# Side-chain swaps in an antibody Fv against a Bacillales EthD domain-containing protein

The target was an EthD domain-containing protein from Bacillales: MAKMVIMYEEPKDKEKFDEHYFNVHVPLGRNIPNIIKDSVHRVVGSQNTQLNLYLITILEFENMEKLQKAFASPEAKLAEEDGQNFFQYLEKPPIISIID

The starting Fv, numbered sequentially along each chain: VH: EVQLQESGPSLVKPSQTLSLTCSVTGDSITSSFWSWIRKFPGNKLEYMGYILSNGSAIYHPSLKSRISITRDTSKNQYYLQLNSVTTEDTATYYCARGSLDYWGQGTSVTVSS VL: DIVLTQSPATLSVTPGDSVSLSCRASQSVSTLLHWYQQKSHESPRLLIKYATQLHSGIPSRFSGSGSGTDFTLSINSVETEDFGMYFCQQIYMIYWTFGGGTKLEIK

Folding the sequences together gives this model.
């Protein structure tokens, strides 16, 4: 099993970030092949960090091979390029981790 | 106070191109995404597509071969082009912001010979 | 495409009645569903976003519920200004779709 974890700090414009993220970005991401499960979580609290975490997206894949194939797809390229549309609402780019 | 206003012809002949303008005030078109929606006789709504803040557009697949959505950021306007229209394209056309929280008043377009 | 089926097609009520309008999706859309009202000769108006969140400026007599495939818009004590068309919209997949609508009319 392989997961991609995408963490966003609090946007400078929460309303426009949420609007774009949920109406445009998340649906674009659902077109990426091989995703077993996707989930989006609001952060309700954090400890021992300087990060002002706001929202965490988790994408689950069967294994690393499926994850790598997914992110080589044209659908993934479209989702990545969509960052140009909502990064204006963020103070910092998202933090992206791959975990097993 | 975001406001949107559609403008364009009310009558278009079959096989011609329908061209509409949405004029936006109270928000910059580069700070959101913007939609075109139409309502057919009989009250059926169809989402046609949207233009993103980077200028790229996403279109419903049923229209992909004939639709174009573009913008002019200096005029704060975005545009709909629908090629090769038929009587089935007769509808009220709306522009709208984002998740459709602000709508224009709509413009009625009839396709008839 | 995700098909949204609204029922009933027409609902006739007396002002003061409480009503529920149904939207059923052909596959799960999670909570990614919006509701709109359109009165005669007016543009659509956003009522409920993300299945349950009341949009700013919408009266509290409107509420939304559901997730997955089954969604409900409820109007507690219908007022004369509430008559018109009601549409659901999914934003789960890239190609957004609307339901066929429910007409709320005076009995």
């Amino acid at each position: 099993m392989a997961k991609m974890v995408i963490m966003y700090e609090e946007p400078k414009d929460k309303e426009k970030f949420d609007e774009h993220y949920f109406n445009v970005h998340v649906p674009l991401g659902r077109n990426i092949p091989n995703i077993i499960k996707d989930s989006v979580h609001r952060v309700v609290g954090s400890q021992n960090t300087q990060l002002n975490l706001y929202l965490i997206t988790i994408l689950e894949f069967e294994n690393m091979e499926k994850l790598q194939k997914a992110f080589a797809s044209p659908e993934a390229k479209l989702a990545e390029e969509d960052g140009q549309n909502f990064f204006q609402y963020l103070e910092k780019p998202p933090i992206i981790s791959i975990i097993d | 106070e975001v406001q949107l206003q559609e403008s364009g012809p009310s009558l278009v002949k079959p096989s011609q191109t329908l061209s509409l303008t949405c004029s936006v005030t109270g928000d910059s078109i580069t700070s959101s995404f913007w939609s075109w929606i139409r309502k057919f006789p009989g009250n059926k709504l169809e989402y046609m597509g949207y233009i993103l803040s980077n200028g790229s557009a996403i279109y419903h697949p049923s229209l992909k071969s004939r639709i174009s959505i573009t913008r002019d950021t200096s005029k704060n306007q975005y545009y709909l082009q629908l090629n090769s229209v038929t009587t089935e394209d007769t509808a009220t056309y709306y522009c709208a912001r984002g998740s459709l929280d602000y709508w224009g008043q709509g413009t009625s377009v009839t396709v008839s010979s | 495409d995700i098909v949204l089926t609204q029922s009933p097609a027409t609902l006739s009520v007396t002002p003061g009645d409480s009503v529920s309008l149904s939207c059923r999706a052909s596959q799960s859309v999670s909570t990614l569903l919006h509701w709109y009202q359109q009165k005669s000769h007016e543009s659509p108006r956003l009522l409920i976003k993300y299945a349950t969140q009341l949009h700013s400026g919408i009266p509290s007599r409107f509420s939304g519920s559901g997730s997955g495939t089954d969604f409900t818009l409820s109007i507690n004590s219908v007022e004369t200004e509430d008559f018109g068309m009601y549409f659901c919209q999914q934003i789960y997949m890239i190609y957004w779709t609307f339901g066929g609508g429910t007409k709320l009319e005076i009995k």

All structures and binding outcomes here were computed, and no affinity measurement supports them.

## Round 1: light Met93Ser

Light Met93, in CDR-L3, packed against target Arg30. Replacing it with serine was predicted to boost binding, and this design became the current lead. Ser93 only grazed target Pro27, but light Leu32 and Ile91 gained packing on target Phe22, and light Tyr92 added a hydrogen bond to Arg30. The shorter side chain may have let its neighbours settle closer.

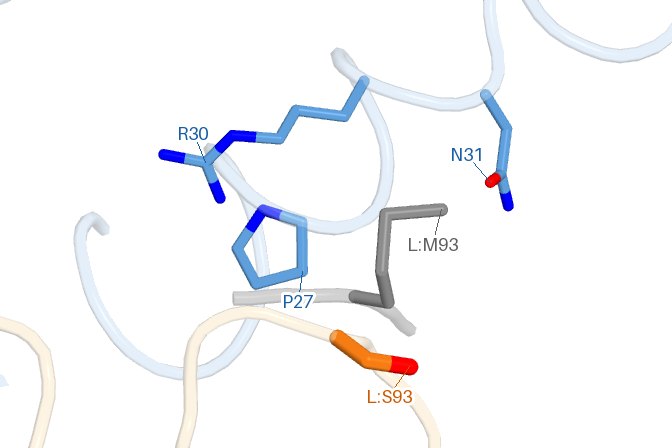
Light Met93Ser near target Pro27, Arg30 and Asn31, with the old side chain gray, the new one orange and target residues blue. Throughout, dashed lines are the polar contacts of just the one model drawn; the discussion ignores those that don't recur across predictions.

## Round 2: heavy Phe33Ser/Leu52Trp/Ser99Tyr

Heavy Phe33 (CDR-H1) lay against target Glu19, His20, Asn23 and Val24. Heavy Leu52 (CDR-H2) touched target Val24 and Asn85, and heavy Ser99 (CDR-H3) packed on and hydrogen-bonded to Glu19. Together, the swaps were predicted to diminish binding greatly. The Fv adopted a different pose, with Ser33 bonded to target Asp38, Trp52 against target Val26, Arg30, Val40 and Asp38, and Tyr99 against target Ile35 and Asp38. Changing three central contacts probably undid the original fit, though no single swap could be blamed.

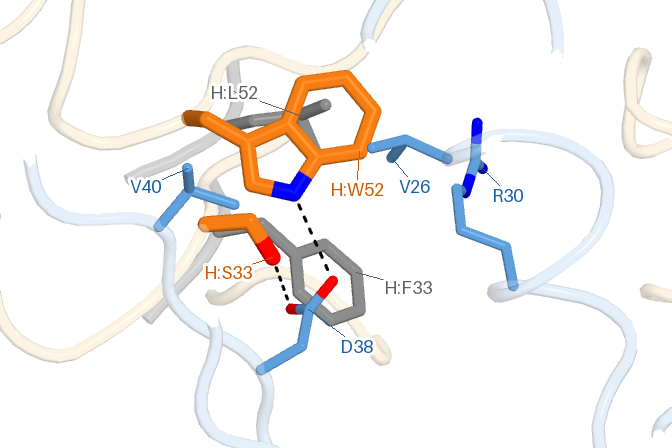
Heavy Leu52Trp and Phe33Ser with target Val26, Arg30, Asp38 and Val40, the old binder overlaid on the new pose.

## Round 3: heavy Asp101Ser

In CDR-H3, heavy Asp101 sat close to the like charges of target Glu15 and Glu19. A boost in binding was predicted for serine, which was carried forward. Ser101 made no lasting target contact, while heavy Arg97 formed a salt bridge with Glu19. The likely benefit was relief of repulsion beside an acidic stretch of target helix.

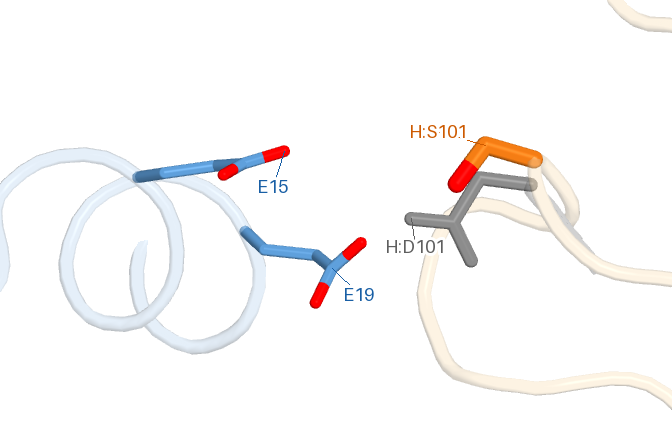
Heavy Asp101Ser with target Glu15 and Glu19.

## Round 4: heavy Ser32Lys

Heavy Ser32, in CDR-H1, only brushed target Lys16, Glu19 and Tyr89. Lysine was predicted to diminish binding sharply and was discarded. It formed a salt bridge with Glu19 but also pressed against Lys16, which lost its salt bridge to heavy Asp27 and its hydrogen bonds to heavy Ser31. One new ion pair apparently could not repay the disruption of that network.

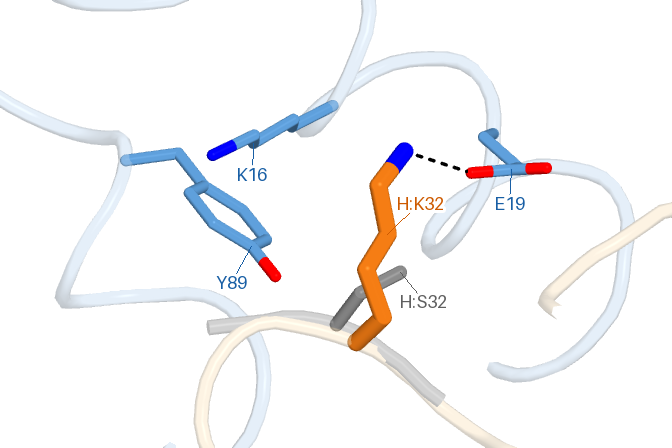
Heavy Ser32Lys with target Lys16, Glu19 and Tyr89.

## Round 5: light Trp96Val

Light Trp96, in CDR-L3, packed on target Asn23 and hydrogen-bonded to its backbone. The swap to valine was predicted to boost binding and joined the current lead. Val96 had no steady contact with the target, and heavy Ser99 lost its backbone hydrogen bond to target Glu19. The contacts did not explain the gain, although the large indole may have crowded the interface.

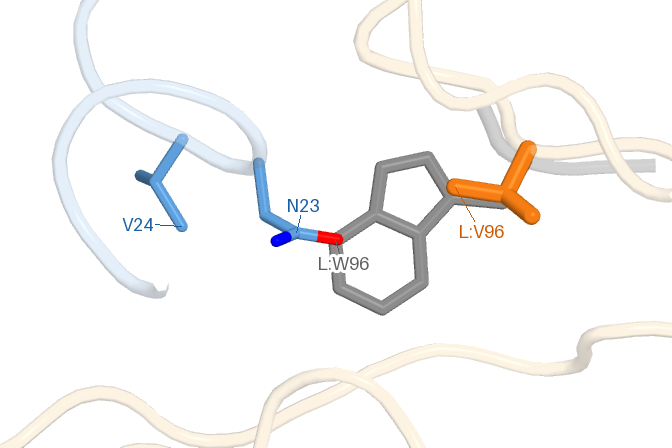
Light Trp96Val with target Asn23 and Val24.

## Round 6: light Tyr50Ile

In the current lead, light Tyr50 of CDR-L2 rested against target Phe22. With isoleucine there, predicted binding diminished, so tyrosine stayed. Ile50 still packed on Phe22, which suggested that a flat aromatic ring suited this partner better than a branched aliphatic group.

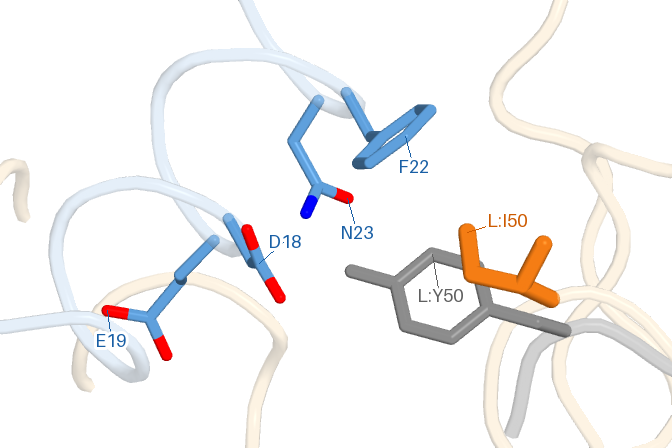
Light Tyr50Ile with target Asp18, Glu19, Phe22 and Asn23.

## Round 7: heavy Leu52Trp

This swap, now made alone, replaced the heavy-chain leucine that packed on target Val24 and Asn85. It was predicted to diminish binding greatly and was dropped. The complex could not be modelled with confidence, so no new contacts could be assigned. Tryptophan was plausibly too large for the space between these two helical residues.

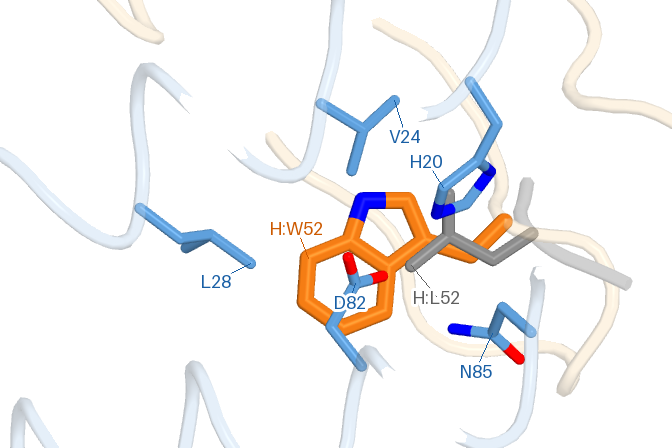
Heavy Leu52Trp with target His20, Val24, Leu28, Asp82 and Asn85.

## Round 8: heavy Asp27Leu

Heavy Asp27, in CDR-H1, formed a salt bridge with target Lys16. Predicted binding diminished steeply with leucine, and the aspartate was retained. Leu27 packed on Lys16 but could not pair with its charge. Heavy Ser31 also lost its backbone hydrogen bond to Lys16, although heavy Ser99 regained one to target Glu19. As in round 4, the polar network around Lys16 appeared essential.

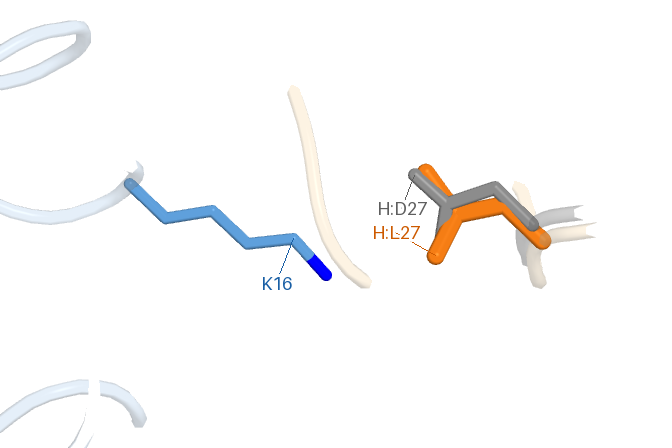
Heavy Asp27Leu with target Lys16.

## Round 9: heavy Ser99Asp

Heavy Ser99 packed on target Glu19 and hydrogen-bonded to it. Aspartate was predicted to diminish binding severely, leaving the current lead unchanged. Asp99 still packed on Glu19 and bonded to it through the backbone, but it brought a negative charge close to both that residue and target Glu15. Light Tyr92 also lost a hydrogen bond to target Arg30. The swap probably introduced the kind of repulsion relieved in round 3.

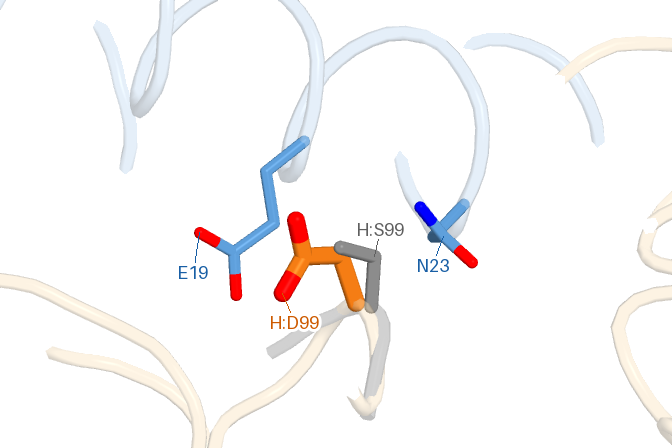
Heavy Ser99Asp with target Glu19 and Asn23.

## Round 10: heavy Tyr50Met and light Ser30Glu/Ile94Leu

Heavy Tyr50 (CDR-H2) packed on target Val24, light Ser30 (CDR-L1) had no stable target contact, and light Ile94 (CDR-L3) touched target Pro27 and Leu28. The combination was predicted to boost binding, and all three swaps entered the current lead. Met50 kept the Val24 contact, Glu30 formed a salt bridge with target Arg30, and Leu94 packed only on Pro27. Heavy Ser53 traded packing on target Asn85 for hydrogen bonds to its backbone and side chain, while light Tyr92 lost a hydrogen bond to Arg30. Better polar pairing may have helped, but no swap could be credited separately.

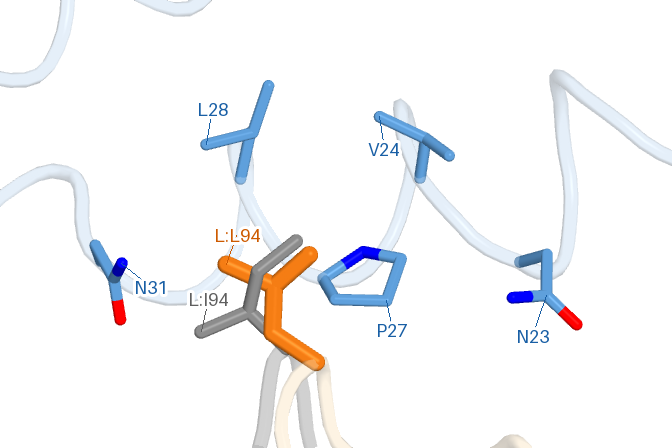
Light Ile94Leu with target Asn23, Val24, Pro27, Leu28 and Asn31.

## Round 11: light Thr31Lys/Ser93Glu/Val96Phe

Light Thr31 (CDR-L1) and Val96 made no consistent target contact, and light Ser93 just reached target Pro27. This set was predicted to diminish binding and was not kept. Lys31 found no partner, Glu93 remained marginal, and Phe96 packed on target Asn23, while light Ile91 lost its packing on target Phe22. A cost from restoring bulk at light 96 would agree with round 5, but the two new charges could also have been responsible.

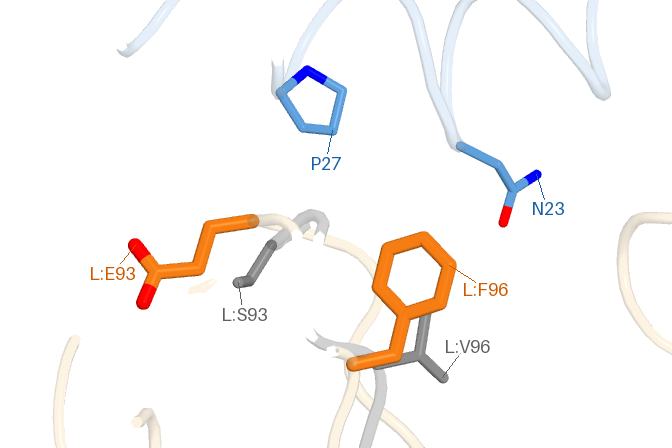
Light Val96Phe and Ser93Glu with target Asn23 and Pro27.

## Round 12: light Leu32Met

Light Leu32, in CDR-L1, packed against target Phe22. Methionine left predicted binding about the same, and the current lead stood. Met32 preserved that packing, so either hydrophobic side chain seemed adequate. A salt bridge from heavy Arg97 to target Glu19 and a hydrogen bond from light Tyr92 to target Arg30 reappeared without evident benefit.

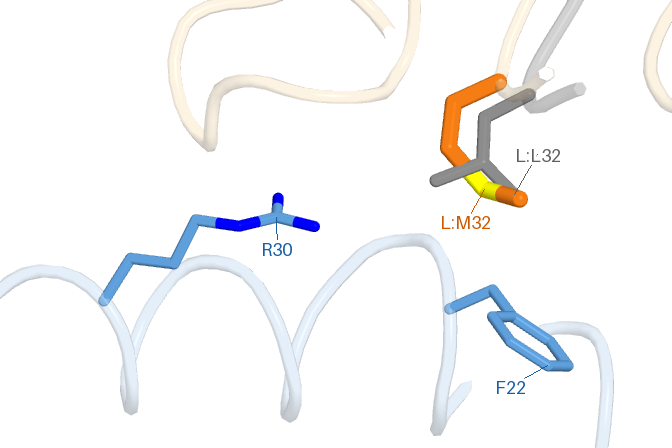
Light Leu32Met with target Phe22 and Arg30.

## Round 13: heavy Leu52Phe

Heavy Leu52 still lay against target Val24 and Asn85. Phenylalanine was predicted to diminish binding, and leucine remained. The ring touched the same residues, but neighbouring heavy Ser53 exchanged its hydrogen bonds to Asn85 for packing. Light Ile91 lost contact with target Phe22, while light Tyr92 gained a bond to target Arg30 and light Leu94 reached Val24. Together with the larger penalty for tryptophan, this suggested limited room at heavy 52.

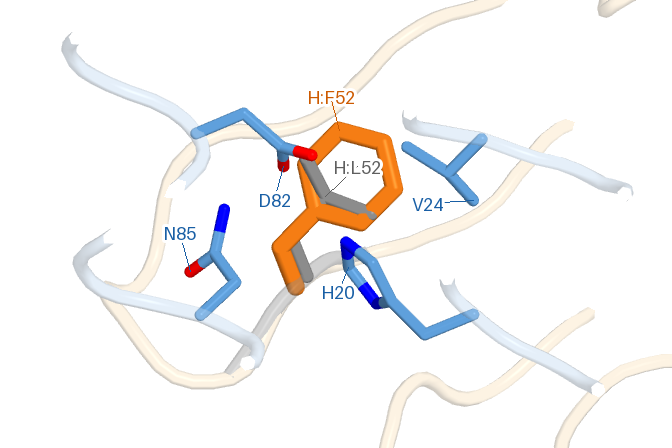
Heavy Leu52Phe with target His20, Val24, Asp82 and Asn85.

## Round 14: light Glu30Gln

Light Glu30 was paired with target Arg30 in a salt bridge. Its neutral counterpart, glutamine, made little difference to predicted binding and was not adopted. Gln30 scarcely reached Arg30. The bridge therefore seemed dispensable, perhaps because water competes for such charges, and it was unlikely to explain the gain in round 10 by itself.

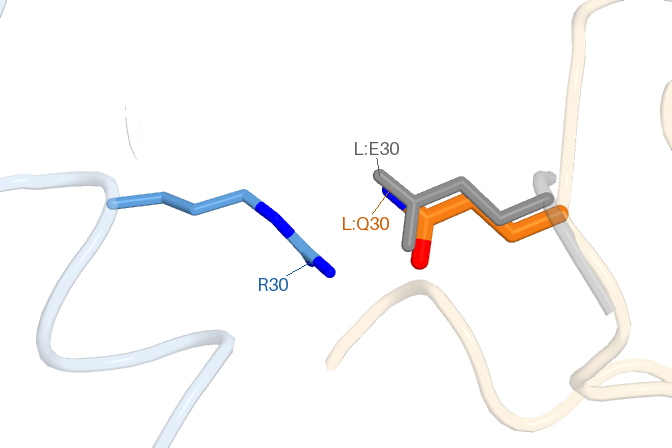
Light Glu30Gln with target Arg30.

## Round 15: heavy Phe33Tyr and light Tyr50Arg/Val96Ile

Heavy Phe33 covered target Glu19, His20, Asn23 and Val24, light Tyr50 lay on target Phe22, and light Val96 had no persistent target contact. Binding was predicted to diminish with the three swaps, and none was retained. Tyr33 kept its packing and added a hydrogen bond to Asn23, Arg50 packed on Phe22, and Ile96 made no steady contact. Heavy Ser99 recovered its backbone bond to Glu19. Loss of the ring at light 50 was a possible cause, in line with round 6, but it was not isolated.

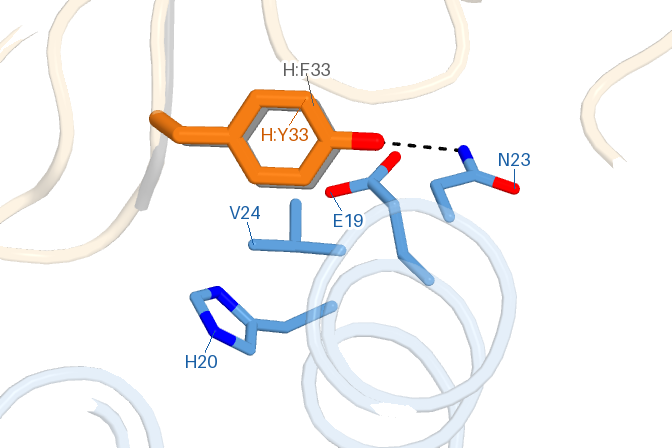
Heavy Phe33Tyr with target Glu19, His20, Asn23 and Val24.

## Round 16: heavy Thr30Pro

Heavy Thr30, in CDR-H1, hydrogen-bonded to target Gln88 through its backbone. Predicted binding was essentially unchanged with proline, and threonine stayed. Pro30 kept the backbone bond, which probably explained the tolerance. Heavy Ser53 gave up one hydrogen bond to target Asn85 and packed against it instead.

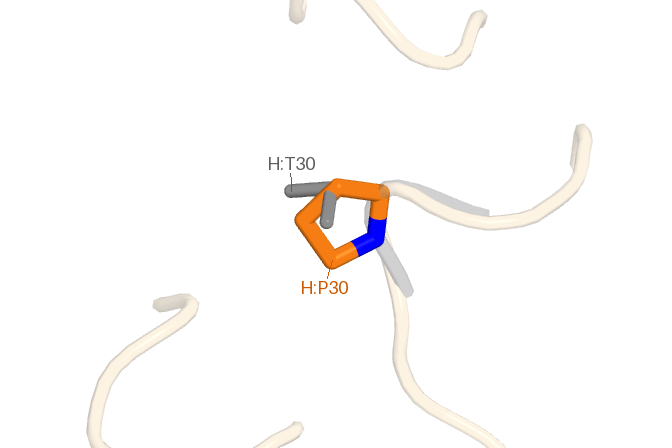
Heavy Thr30Pro, with no target residue near enough to be drawn.

## Round 17: heavy Gly98Asp

Heavy Gly98, in CDR-H3, made only glancing contact with target Glu19. The swap to aspartate was predicted to diminish binding and was set aside. Asp98 packed on Glu19, and heavy Ser32 gained a hydrogen bond to target Lys16. Another carboxylate beside Glu19 was probably unfavorable, although losing the flexibility of glycine may also have mattered.

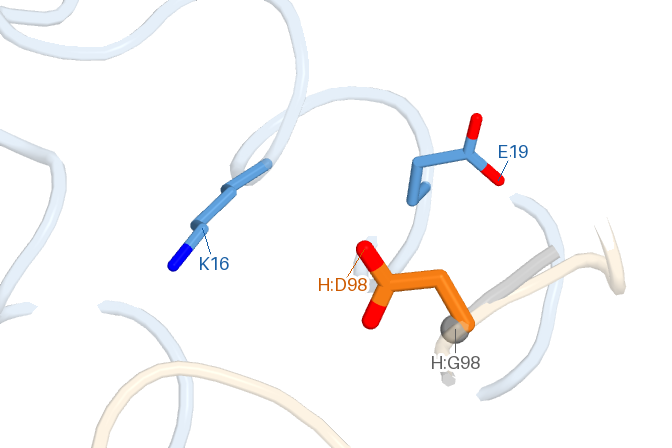
Heavy Gly98Asp with target Lys16 and Glu19.

## Final design

The best design overall came from round 10 and carried heavy Tyr50Met/Asp101Ser and light Ser30Glu/Met93Ser/Ile94Leu/Trp96Val. Together, these swaps were predicted to boost binding greatly over the starting Fv, and the interface was modelled with confidence.

Its sequences were: VH: EVQLQESGPSLVKPSQTLSLTCSVTGDSITSSFWSWIRKFPGNKLEYMGMILSNGSAIYHPSLKSRISITRDTSKNQYYLQLNSVTTEDTATYYCARGSLSYWGQGTSVTVSS VL: DIVLTQSPATLSVTPGDSVSLSCRASQSVETLLHWYQQKSHESPRLLIKYATQLHSGIPSRFSGSGSGTDFTLSINSVETEDFGMYFCQQIYSLYVTFGGGTKLEIK

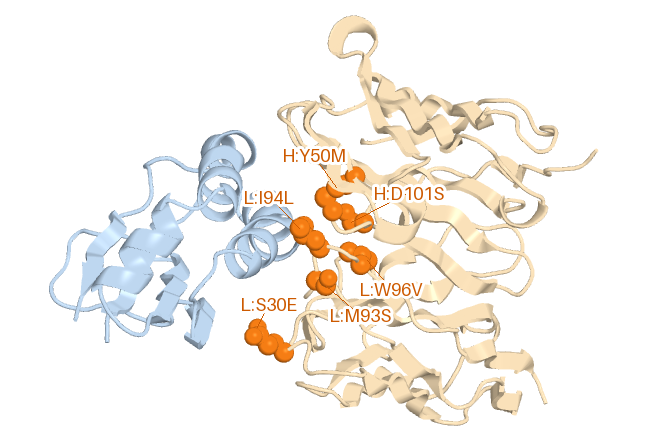
The whole final complex, with the target pale blue, the binder pale orange and side chains that differ from the start as orange spheres.

## What the predictions favored against this target

On this helical surface, the predictions favored an acidic side chain at heavy 27 to pair with target Lys16, supported by hydrogen bonds from heavy Ser31 and a small neighbour at heavy 32. Near target Glu15 and Glu19, they favored small, uncharged residues in CDR-H3, where aspartate fared worse at heavy 98, 99 and 101.

Hydrophobic packing carried the centre. Heavy Phe33 spanned target Glu19, His20, Asn23 and Val24, while heavy Met50 and Leu52 met Val24, with leucine preferred over larger aromatics at heavy 52. Target Phe22 was best served by tyrosine at light 50, alongside light Ile91 and either leucine or methionine at light 32.

At the edges, polar heavy Ser53 and Asn54 bonded to the patch formed by target Gln84, Asn85 and Gln88, and light Tyr92 and Leu94 met target Arg30 and Pro27, respectively. Light 30 and heavy 30 tolerated the single swaps tried in the final design, and smaller side chains were favored at light 93 and 96. Overall, the predictions argued against adding acid near target Glu19, disturbing the network around target Lys16, or adding bulk beside target Val24 and Asn85, even when a swap offered a new contact.